An aspartate in a loop near the C-terminus, directly after a proline, was the most distinctive residue of the binding site, placing a negative charge beside a nonpolar patch. It belonged to the target, a pentapeptide repeat-containing protein from Petrachloros mirabilis, and the binder was a 119-residue nanobody. All structures and outcomes described here came from computation, and none was measured experimentally.

The target sequence, possibly one domain of the protein: MPDASIFPFALPQRQPGPLATSPLQRLRESNQCPGCNLQGANLRDASLTRADLRNADLRNADLRNADLRDANLAGATLTGAQLSGTIMPDGLVHP

The starting nanobody: QVQLVESGGGLVQPGGSLRLSCAASGSISSFSVVGWYRQAPGEQRESVASMIGGDLKFYADSVKGRFTISRDNAKNTVALQMNSLKPEDTAVYYCHAPGRLGGRAVHYWGQGTQVTVSS

Here is the predicted structure of the unmutated complex.
């Protein structure tokens, strides 16, 4: 079996810093981000039950396999979001 | 506090069309999801089509390409245009929106409108 140990390890991706609360960090900490700019955010597998996301900008966000049961998405924009496997606010799983 | 009222059901031949409408007493734009479910005799209620957030639409695989959901915020209505109807589309169709009341999750349902597709 070829040994891949001679290739560089994958480096960790940059994470939002703790010095300023990003919209994504605020959402993770409080489950509330109304009106937030979450465009392109990585929310794959996120637990967002009952989250307040009213009027949030979720365009092109990765929400695959996220749990949005009972989340408030009133006014949110989701064009281009990836929703495969997401549990939607009504409890349905989207393909 | 919110009432949903469906209309537009009826009897139609296979291949025909019907347009369902759902009128809301509250602001339909304030719901996270608003859409249509159906229930055939002896079956569980199933999702047909929904408007998600302000801009996204979802359809069950069984109706893709035949049904179109649309929303008219000025008239506070959601419509379901049903084309190329088949006998298996026979069901009571319900308008539905999840919501919140006093911090609790609630579900608003209309009383339903019968669609019958029969040759």
């Amino acid at each position: 079996m070829p040994d891949a140990s001679i290739f560089p390890f994958a480096l960790p991706q940059r994470q939002p810093g703790p010095l300023a609360t990003s919209p994504l960090q605020r959402l993770r900490e409080s489950n509330q981000c109304p009106g937030c700019n979450l465009q392109g955010a990585n929310l794959r597998d996120a637990s967002l039950t009952r989250a307040d996301l009213r009027n949030a900008d979720l365009r092109n966000a990765d929400l695959r396999n996220a749990d949005l049961r009972d989340a408030n998405l009133a006014g949110a924009t989701l064009t281009g979001a990836q929703l495969s496997g997401t549990i939607m606010p009504d409890g349905l799983v989207h393909p | 506090q919110v009432q949903l009222v469906e209309s537009g059901g009826g009897l139609v031949q296979p291949g025909g069309s019907l347009r369902l409408s759902c009128a809301a007493s509250g602001s339909i734009s304030s719901f996270s999801v608003v859409g249509w479910y159906r229930q055939a005799p002896g079956e569980q209620r199933e999702s047909v089509a929904s408007m998600i957030g302000g801009d996204l639409k979802f359809y069950a695989d069984s109706v893709k390409g035949r049904f179109t959901i649309s929303r008219d915020n000025a008239k506070n209505t959601v419509a379901l245009q049903m084309n190329s109807l088949k006998p298996e589309d026979t069901a009571v169709y319900y308008c539905h929106a999840p919501g919140r009341l006093g911090g609790r999750a609630v579900h608003y349902w209309g009383q339903g409108t019968q669609v019958t597709v029969s040759s």

Numbering ran sequentially along each chain, without an antibody scheme. In the starting model, binder Ser32 in CDR1 hydrogen-bonded to the backbone of target Ala71 and Leu73, and binder Val33 rested on target Pro89. CDR2 lay along target Ala76 to Thr79, with binder Ile52 and Phe58 reaching target Met88 and His94, respectively. CDR3 met target Asp70 and Asp90, and the binder's framework Tyr37 hydrogen-bonded to the latter. This nanobody was the first baseline, meaning the best design so far.

For L56M in CDR2, the predicted affinity was essentially unaltered. Binder Leu56 lay against target Leu78, and methionine kept that contact while also reaching target Leu83. The added nonpolar contact brought no clear benefit, so leucine stayed.

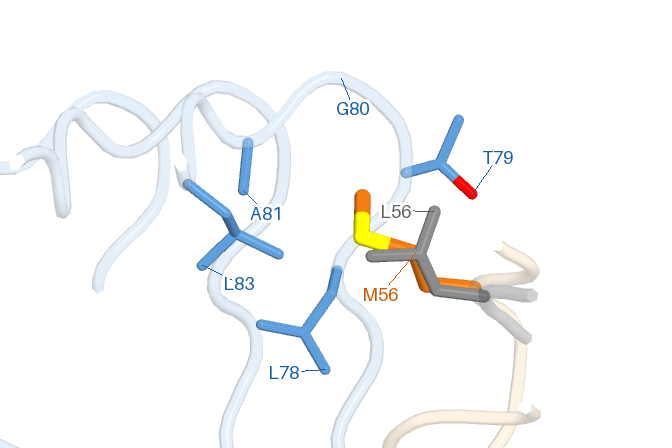
L56M is shown near target Leu78, Ala81 and Leu83, with the old side chain gray, the new one orange and target residues blue. Each close-up shows one of several predicted models, with close polar atoms joined by dashes; the description keeps to bonds found in a majority of the models.

Due to F31V in CDR1, the modelled interaction was undermined. Phenylalanine and valine both merely grazed target Ala74, so the contacts did not explain the loss. The binder kept Phe31.

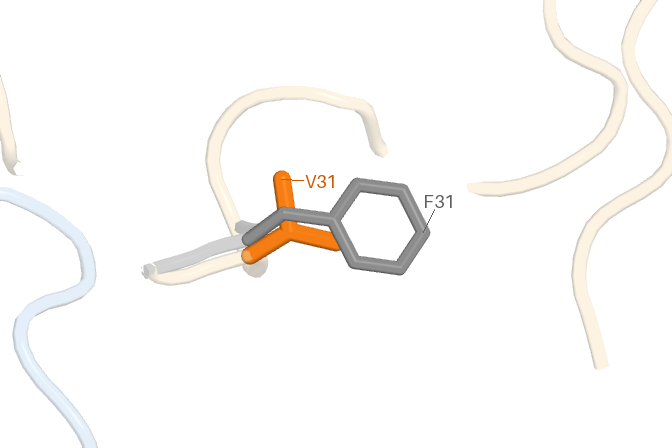
F31V is shown with no target residue close enough to be drawn.

With D55Y introduced in CDR2, the predicted affinity fell sharply. Binder Asp55 had rested against target Thr77 and Leu78, hydrogen-bonding to the backbone of Leu78 and Thr79 and to the Thr79 side chain. The tyrosine design could not be placed reliably, probably because a bulky ring could not replace a compact carboxylate in that network.

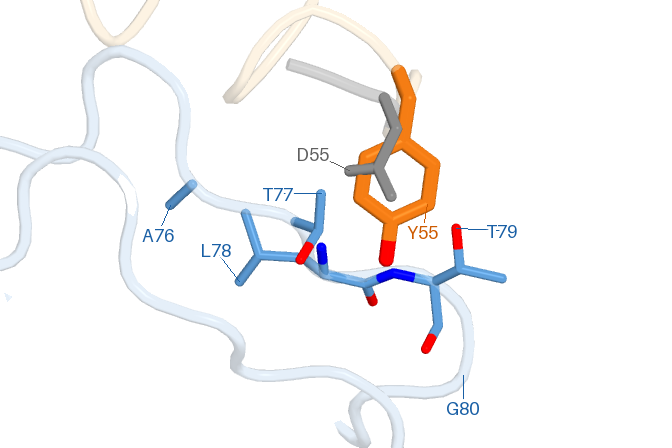
D55Y is laid onto the earlier design's pose beside target Thr77, Leu78 and Thr79.

Given P98S in CDR3, the design was expected to far surpass the baseline in binding. Binder Pro98 had pressed against target Asp90, which serine only brushed. However, binder Val33 now met that aspartate, and binder Arg100 settled against target Arg50 and Asp70. Removing the rigid proline may have let nearby residues seat better. This design became the baseline.

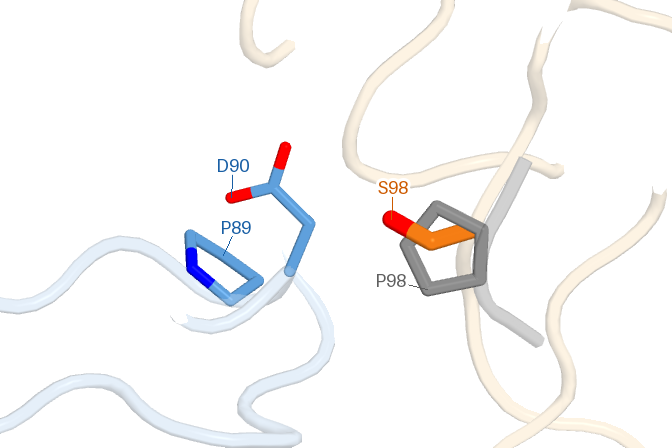
P98S is shown beside target Pro89 and Asp90.

For S32G in CDR1 with G53F in CDR2, the predicted affinity was severely compromised, and no dependable binding pose emerged. S32G removed the hydroxyl suited to bonding with the target backbone, while G53F put a ring where glycine had skirted target Leu73, Gly75, Ala76 and Leu78. Either could have been responsible, and neither was kept.

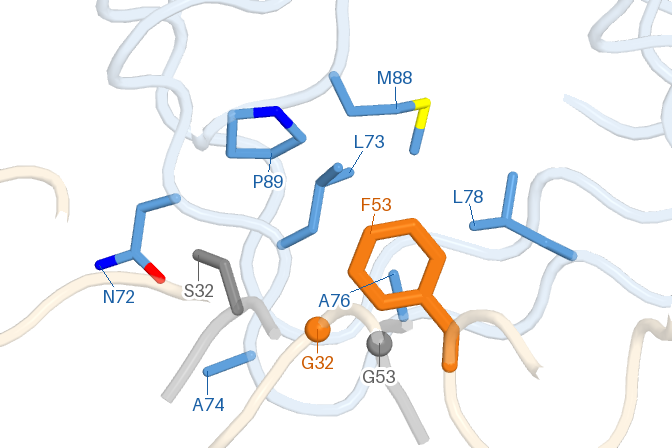
G53F and S32G are shown among target Leu73, Ala76, Leu78 and Pro89.

Due to S32N alone, the computed interaction was badly undermined, leaving the binder's placement uncertain. Besides bonding to the target backbone, binder Ser32 had nestled against target Leu73 and Pro89. Asparagine was also polar, but was probably too large to reproduce that geometry.

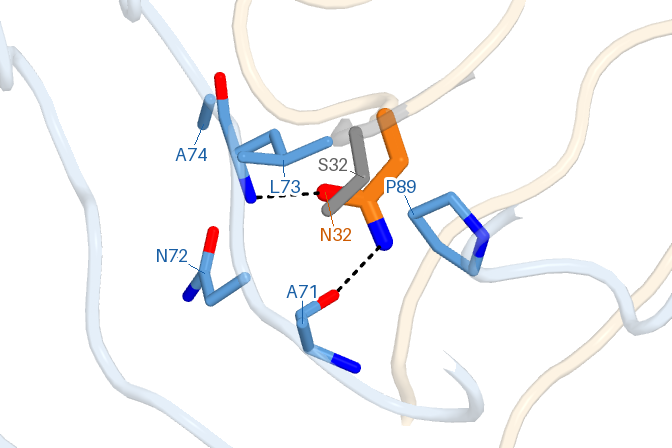
S32N is shown beside target Ala71, Leu73 and Pro89.

With D55N in CDR2 and R100G in CDR3 introduced, the predicted affinity dropped steeply. Binder Asn55 still bonded to the target's Leu78 backbone and Thr79 side chain, but lost the aspartate's packing and its bond to the Thr79 backbone. Binder Arg100 had lain across target Arg50, Asp70 and Asn72 and bonded to the Asp70 backbone, whereas glycine offered only a backbone bond to Asn72. A new bond from binder Ser32 to target Asn72 did not compensate, and the effects of the two changes could not be separated.

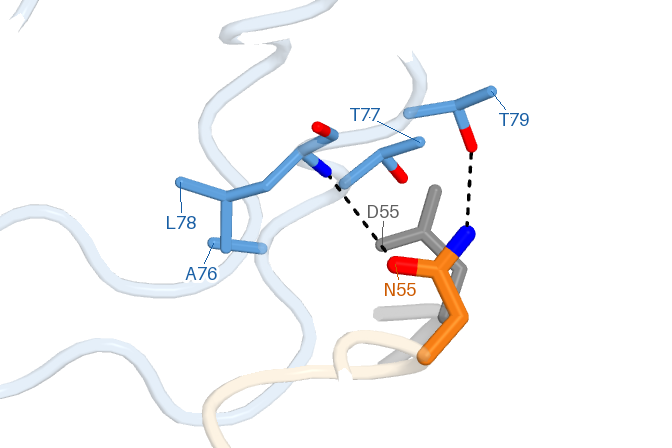
D55N is shown beside target Thr77, Leu78 and Thr79.

Given I52N and D55Y in CDR2 with R100M in CDR3, the design was expected to bind far less well than the baseline. It had no trustworthy pose. Binder Ile52 had given target Met88 a nonpolar partner, a role probably ill suited to asparagine, but D55Y had already been damaging alone and may have sufficed here.

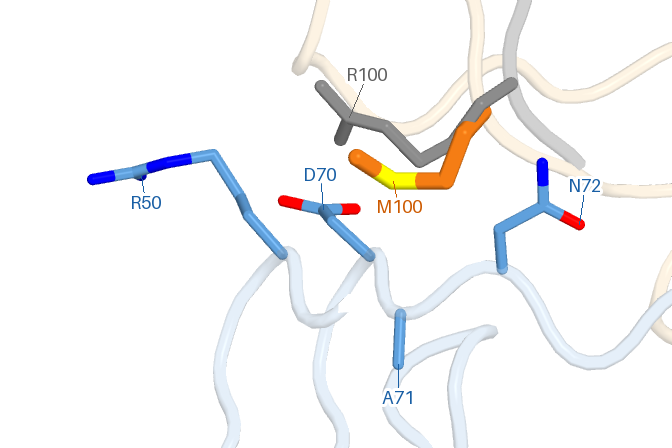
R100M is laid onto the earlier design's pose near target Arg50, Asp70 and Asn72.

For R100M by itself, the computed affinity was about the same. Methionine still lay against target Asp70 and Asn72 but gave up the backbone bond and the contact with target Arg50, which now bonded to the backbone of binder Gly103. This suggested that packing mattered more here than positive charge. The baseline retained Arg100.

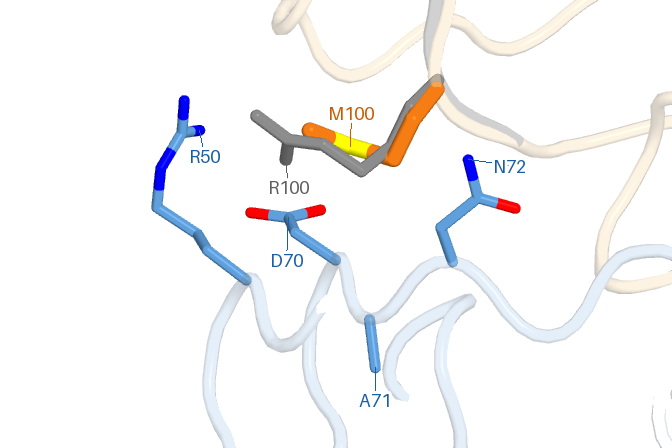
R100M is shown beside target Arg50, Asp70, Ala71 and Asn72.

Due to S30R and S32L in CDR1 with S98T in CDR3, the modelled interaction was greatly weakened, and no convincing complex was found. Binder Ser30 and Ser98 had only skimmed target Ala74 and Asp90, respectively. Losing the small, hydrogen-bonding Ser32 from the binder was the likeliest cause, although this design did not isolate it.

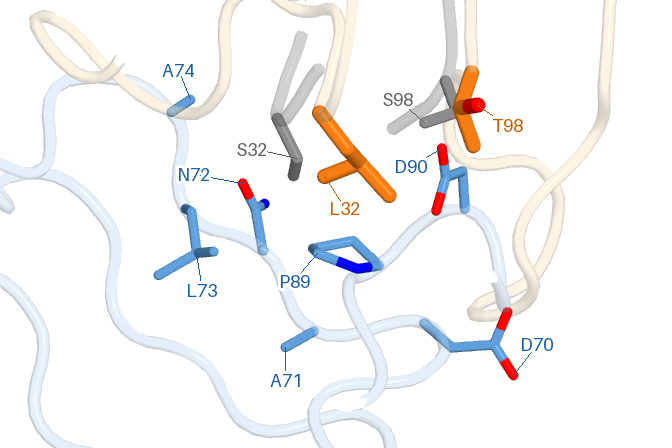
S32L and S98T are shown among target Ala71, Leu73, Pro89 and Asp90.

With H107D introduced in CDR3, the predicted affinity fell. Binder His107 had lightly touched target Asp70, Pro89 and Asp90. Aspartate made no lasting contact, though binder His96 now reached target Asp90. Repulsion from the acidic target residues was a plausible reason, and histidine stayed.

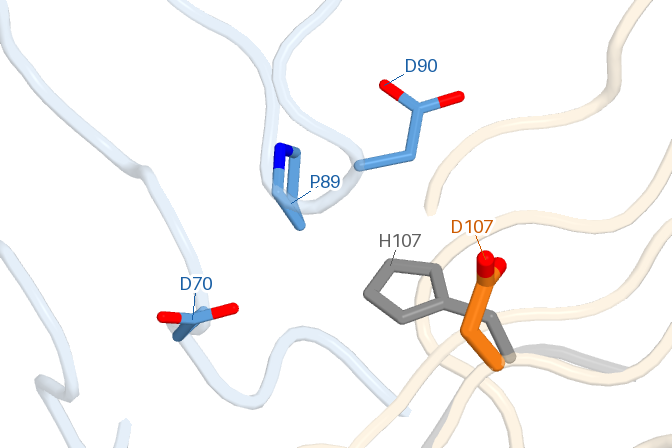
H107D is shown near target Asp70, Pro89 and Asp90.

Given D55S in CDR2, the design was expected to fall far short of the baseline in binding, and its pose was unresolved. Excess bulk could not explain this result. Serine probably lacked the reach and charge with which aspartate engaged target Leu78 and Thr79.

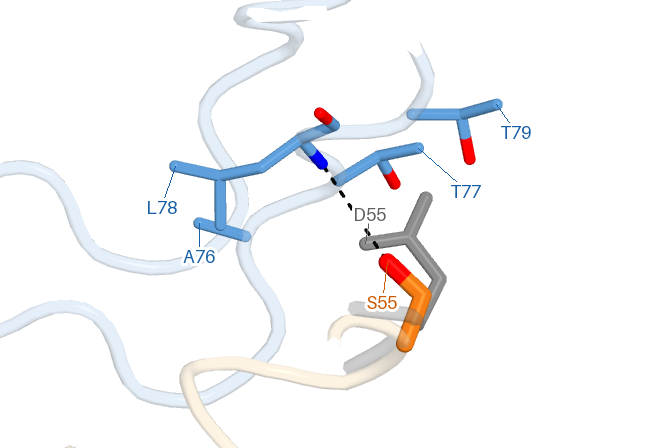
D55S is shown alongside target Ala76 to Thr79.

For G54N in CDR2 with A105Y in CDR3, the predicted affinity was improved. Binder Asn54 preserved glycine's backbone-to-backbone bond with target Ala76, while also resting on target Gly75 and bonding to its backbone. Binder Ala105 had met only target Asp70, but the broad tyrosine ring extended to Pro89 and Asp90. Binder Asp55 and Arg100 also gained packing against target Thr79 and Ala71, respectively. Fuller coverage probably helped, though neither change could be credited alone. Both entered the baseline.

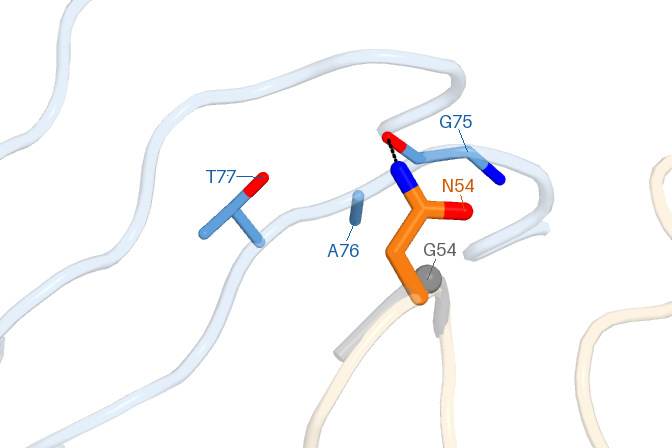
G54N is shown beside target Gly75, Ala76 and Thr77.

After S50G in CDR2, the modelled interaction was largely undisturbed. Neither residue held a persistent contact with the target, and a new contact between binder Phe58 and target Leu92 made no evident difference. The binder kept Ser50.

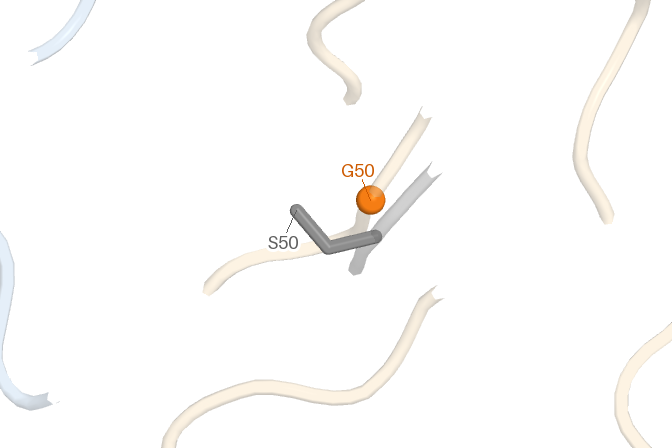
S50G is shown with no target residue near enough to appear.

With L56R and K57P in CDR2 and L101R in CDR3 introduced, the predicted affinity rose. By this stage binder Leu56 lay against both target Leu78 and Leu83. Arginine kept that packing and added hydrogen bonds to the backbone of target Leu78 and Ala81. Binder positions 57 and 101 had no stable target contact before or after. Arginine's long stem and polar tip at position 56 offered the most visible explanation, but proline might have stiffened the loop, and no change was isolated. All three were carried forward.

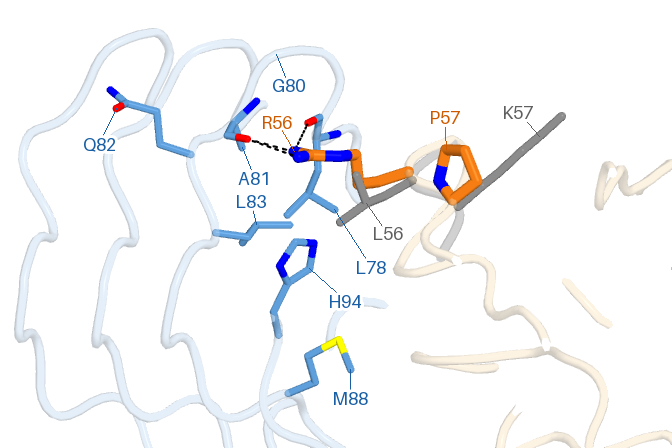
L56R and K57P are shown near target Leu78, Ala81, Leu83 and His94.

Given G53L in CDR2, the design was expected to bind much more weakly than the baseline. Leucine pressed against target Leu73, Ala76 and Leu78, which glycine had scarcely touched, and binder Ser47 and Ile52 also gained contacts. Yet binder Ser32 lost its bond to target Ala71 and its packing against Leu73, and binder Asn54 no longer rested on target Gly75. The added bulk apparently displaced more valuable interactions, so glycine stayed.

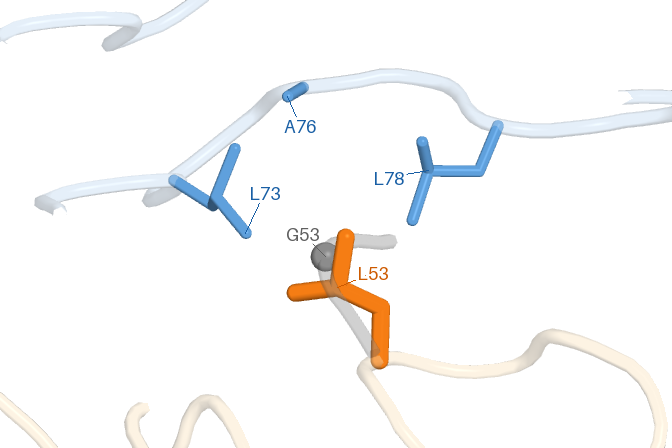
G53L is shown among target Leu73, Ala76 and Leu78.

For F31I and V33I in CDR1 with D55Q in CDR2, the computed affinity was heavily compromised, with no reliable pose. Binder Phe31 had grazed target Ala74, and binder Val33 had rested on target Pro89 and Asp90. Earlier designs pointed to the loss of binder Asp55 and its bonds to target Leu78 and Thr79, but the CDR1 changes could also have contributed. None was kept.

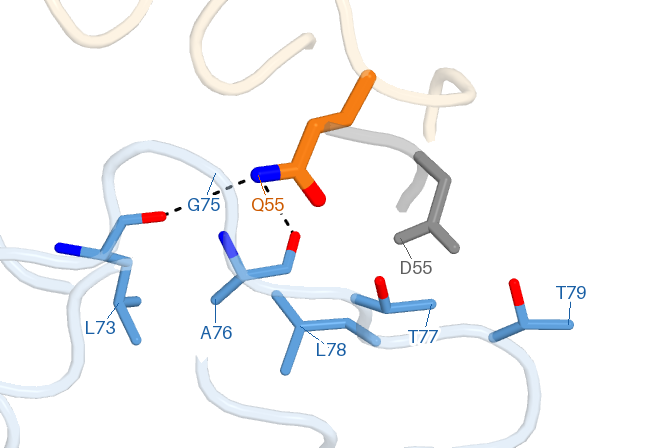
D55Q is shown near target Ala76, Thr77, Leu78 and Thr79.

The best design overall carried G54N, L56R, K57P, P98S, L101R and A105Y. Its interface was modelled with confidence, and it was predicted to bind far better than the starting nanobody.

Its sequence: QVQLVESGGGLVQPGGSLRLSCAASGSISSFSVVGWYRQAPGEQRESVASMIGNDRPFYADSVKGRFTISRDNAKNTVALQMNSLKPEDTAVYYCHASGRRGGRYVHYWGQGTQVTVSS

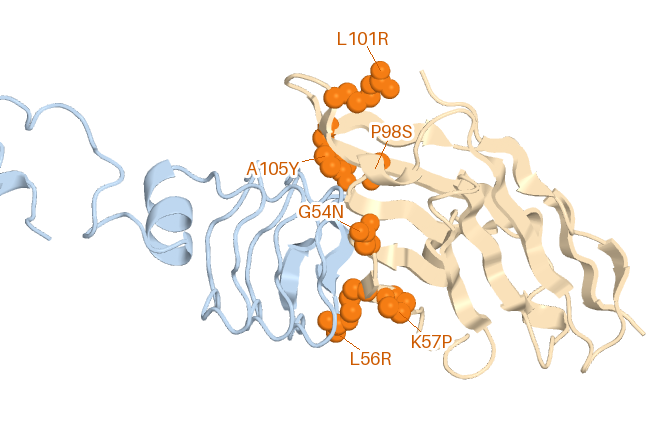
The whole final complex is shown with the target pale blue, the binder pale orange and the side chains that differ from the start as orange spheres.

Taken together, the predictions favored a binder that hydrogen-bonded to the backbone of the target's loops. This meant a small serine at binder position 32 for target Ala71 and Leu73, and an aspartate at 55 for target Leu78 and Thr79. Binder Asn54 and Arg56 extended the contact along this surface, although each was favored only alongside other changes. Binder Val33, Ile52 and Phe58 supplied nonpolar packing against target Pro89, Met88 and His94, but were never varied alone.

In the binder's CDR3, the predictions favored serine over proline at 98, a long side chain such as arginine or methionine at 100, and, together with Asn54, a tyrosine at 105 spanning target Asp70, Pro89 and Asp90. They argued against replacing binder Ser32 or Asp55, shrinking Phe31 to valine, putting a negative charge at 107 near the target's aspartates, or adding bulk at binder Gly53, even when that bulk made new contacts.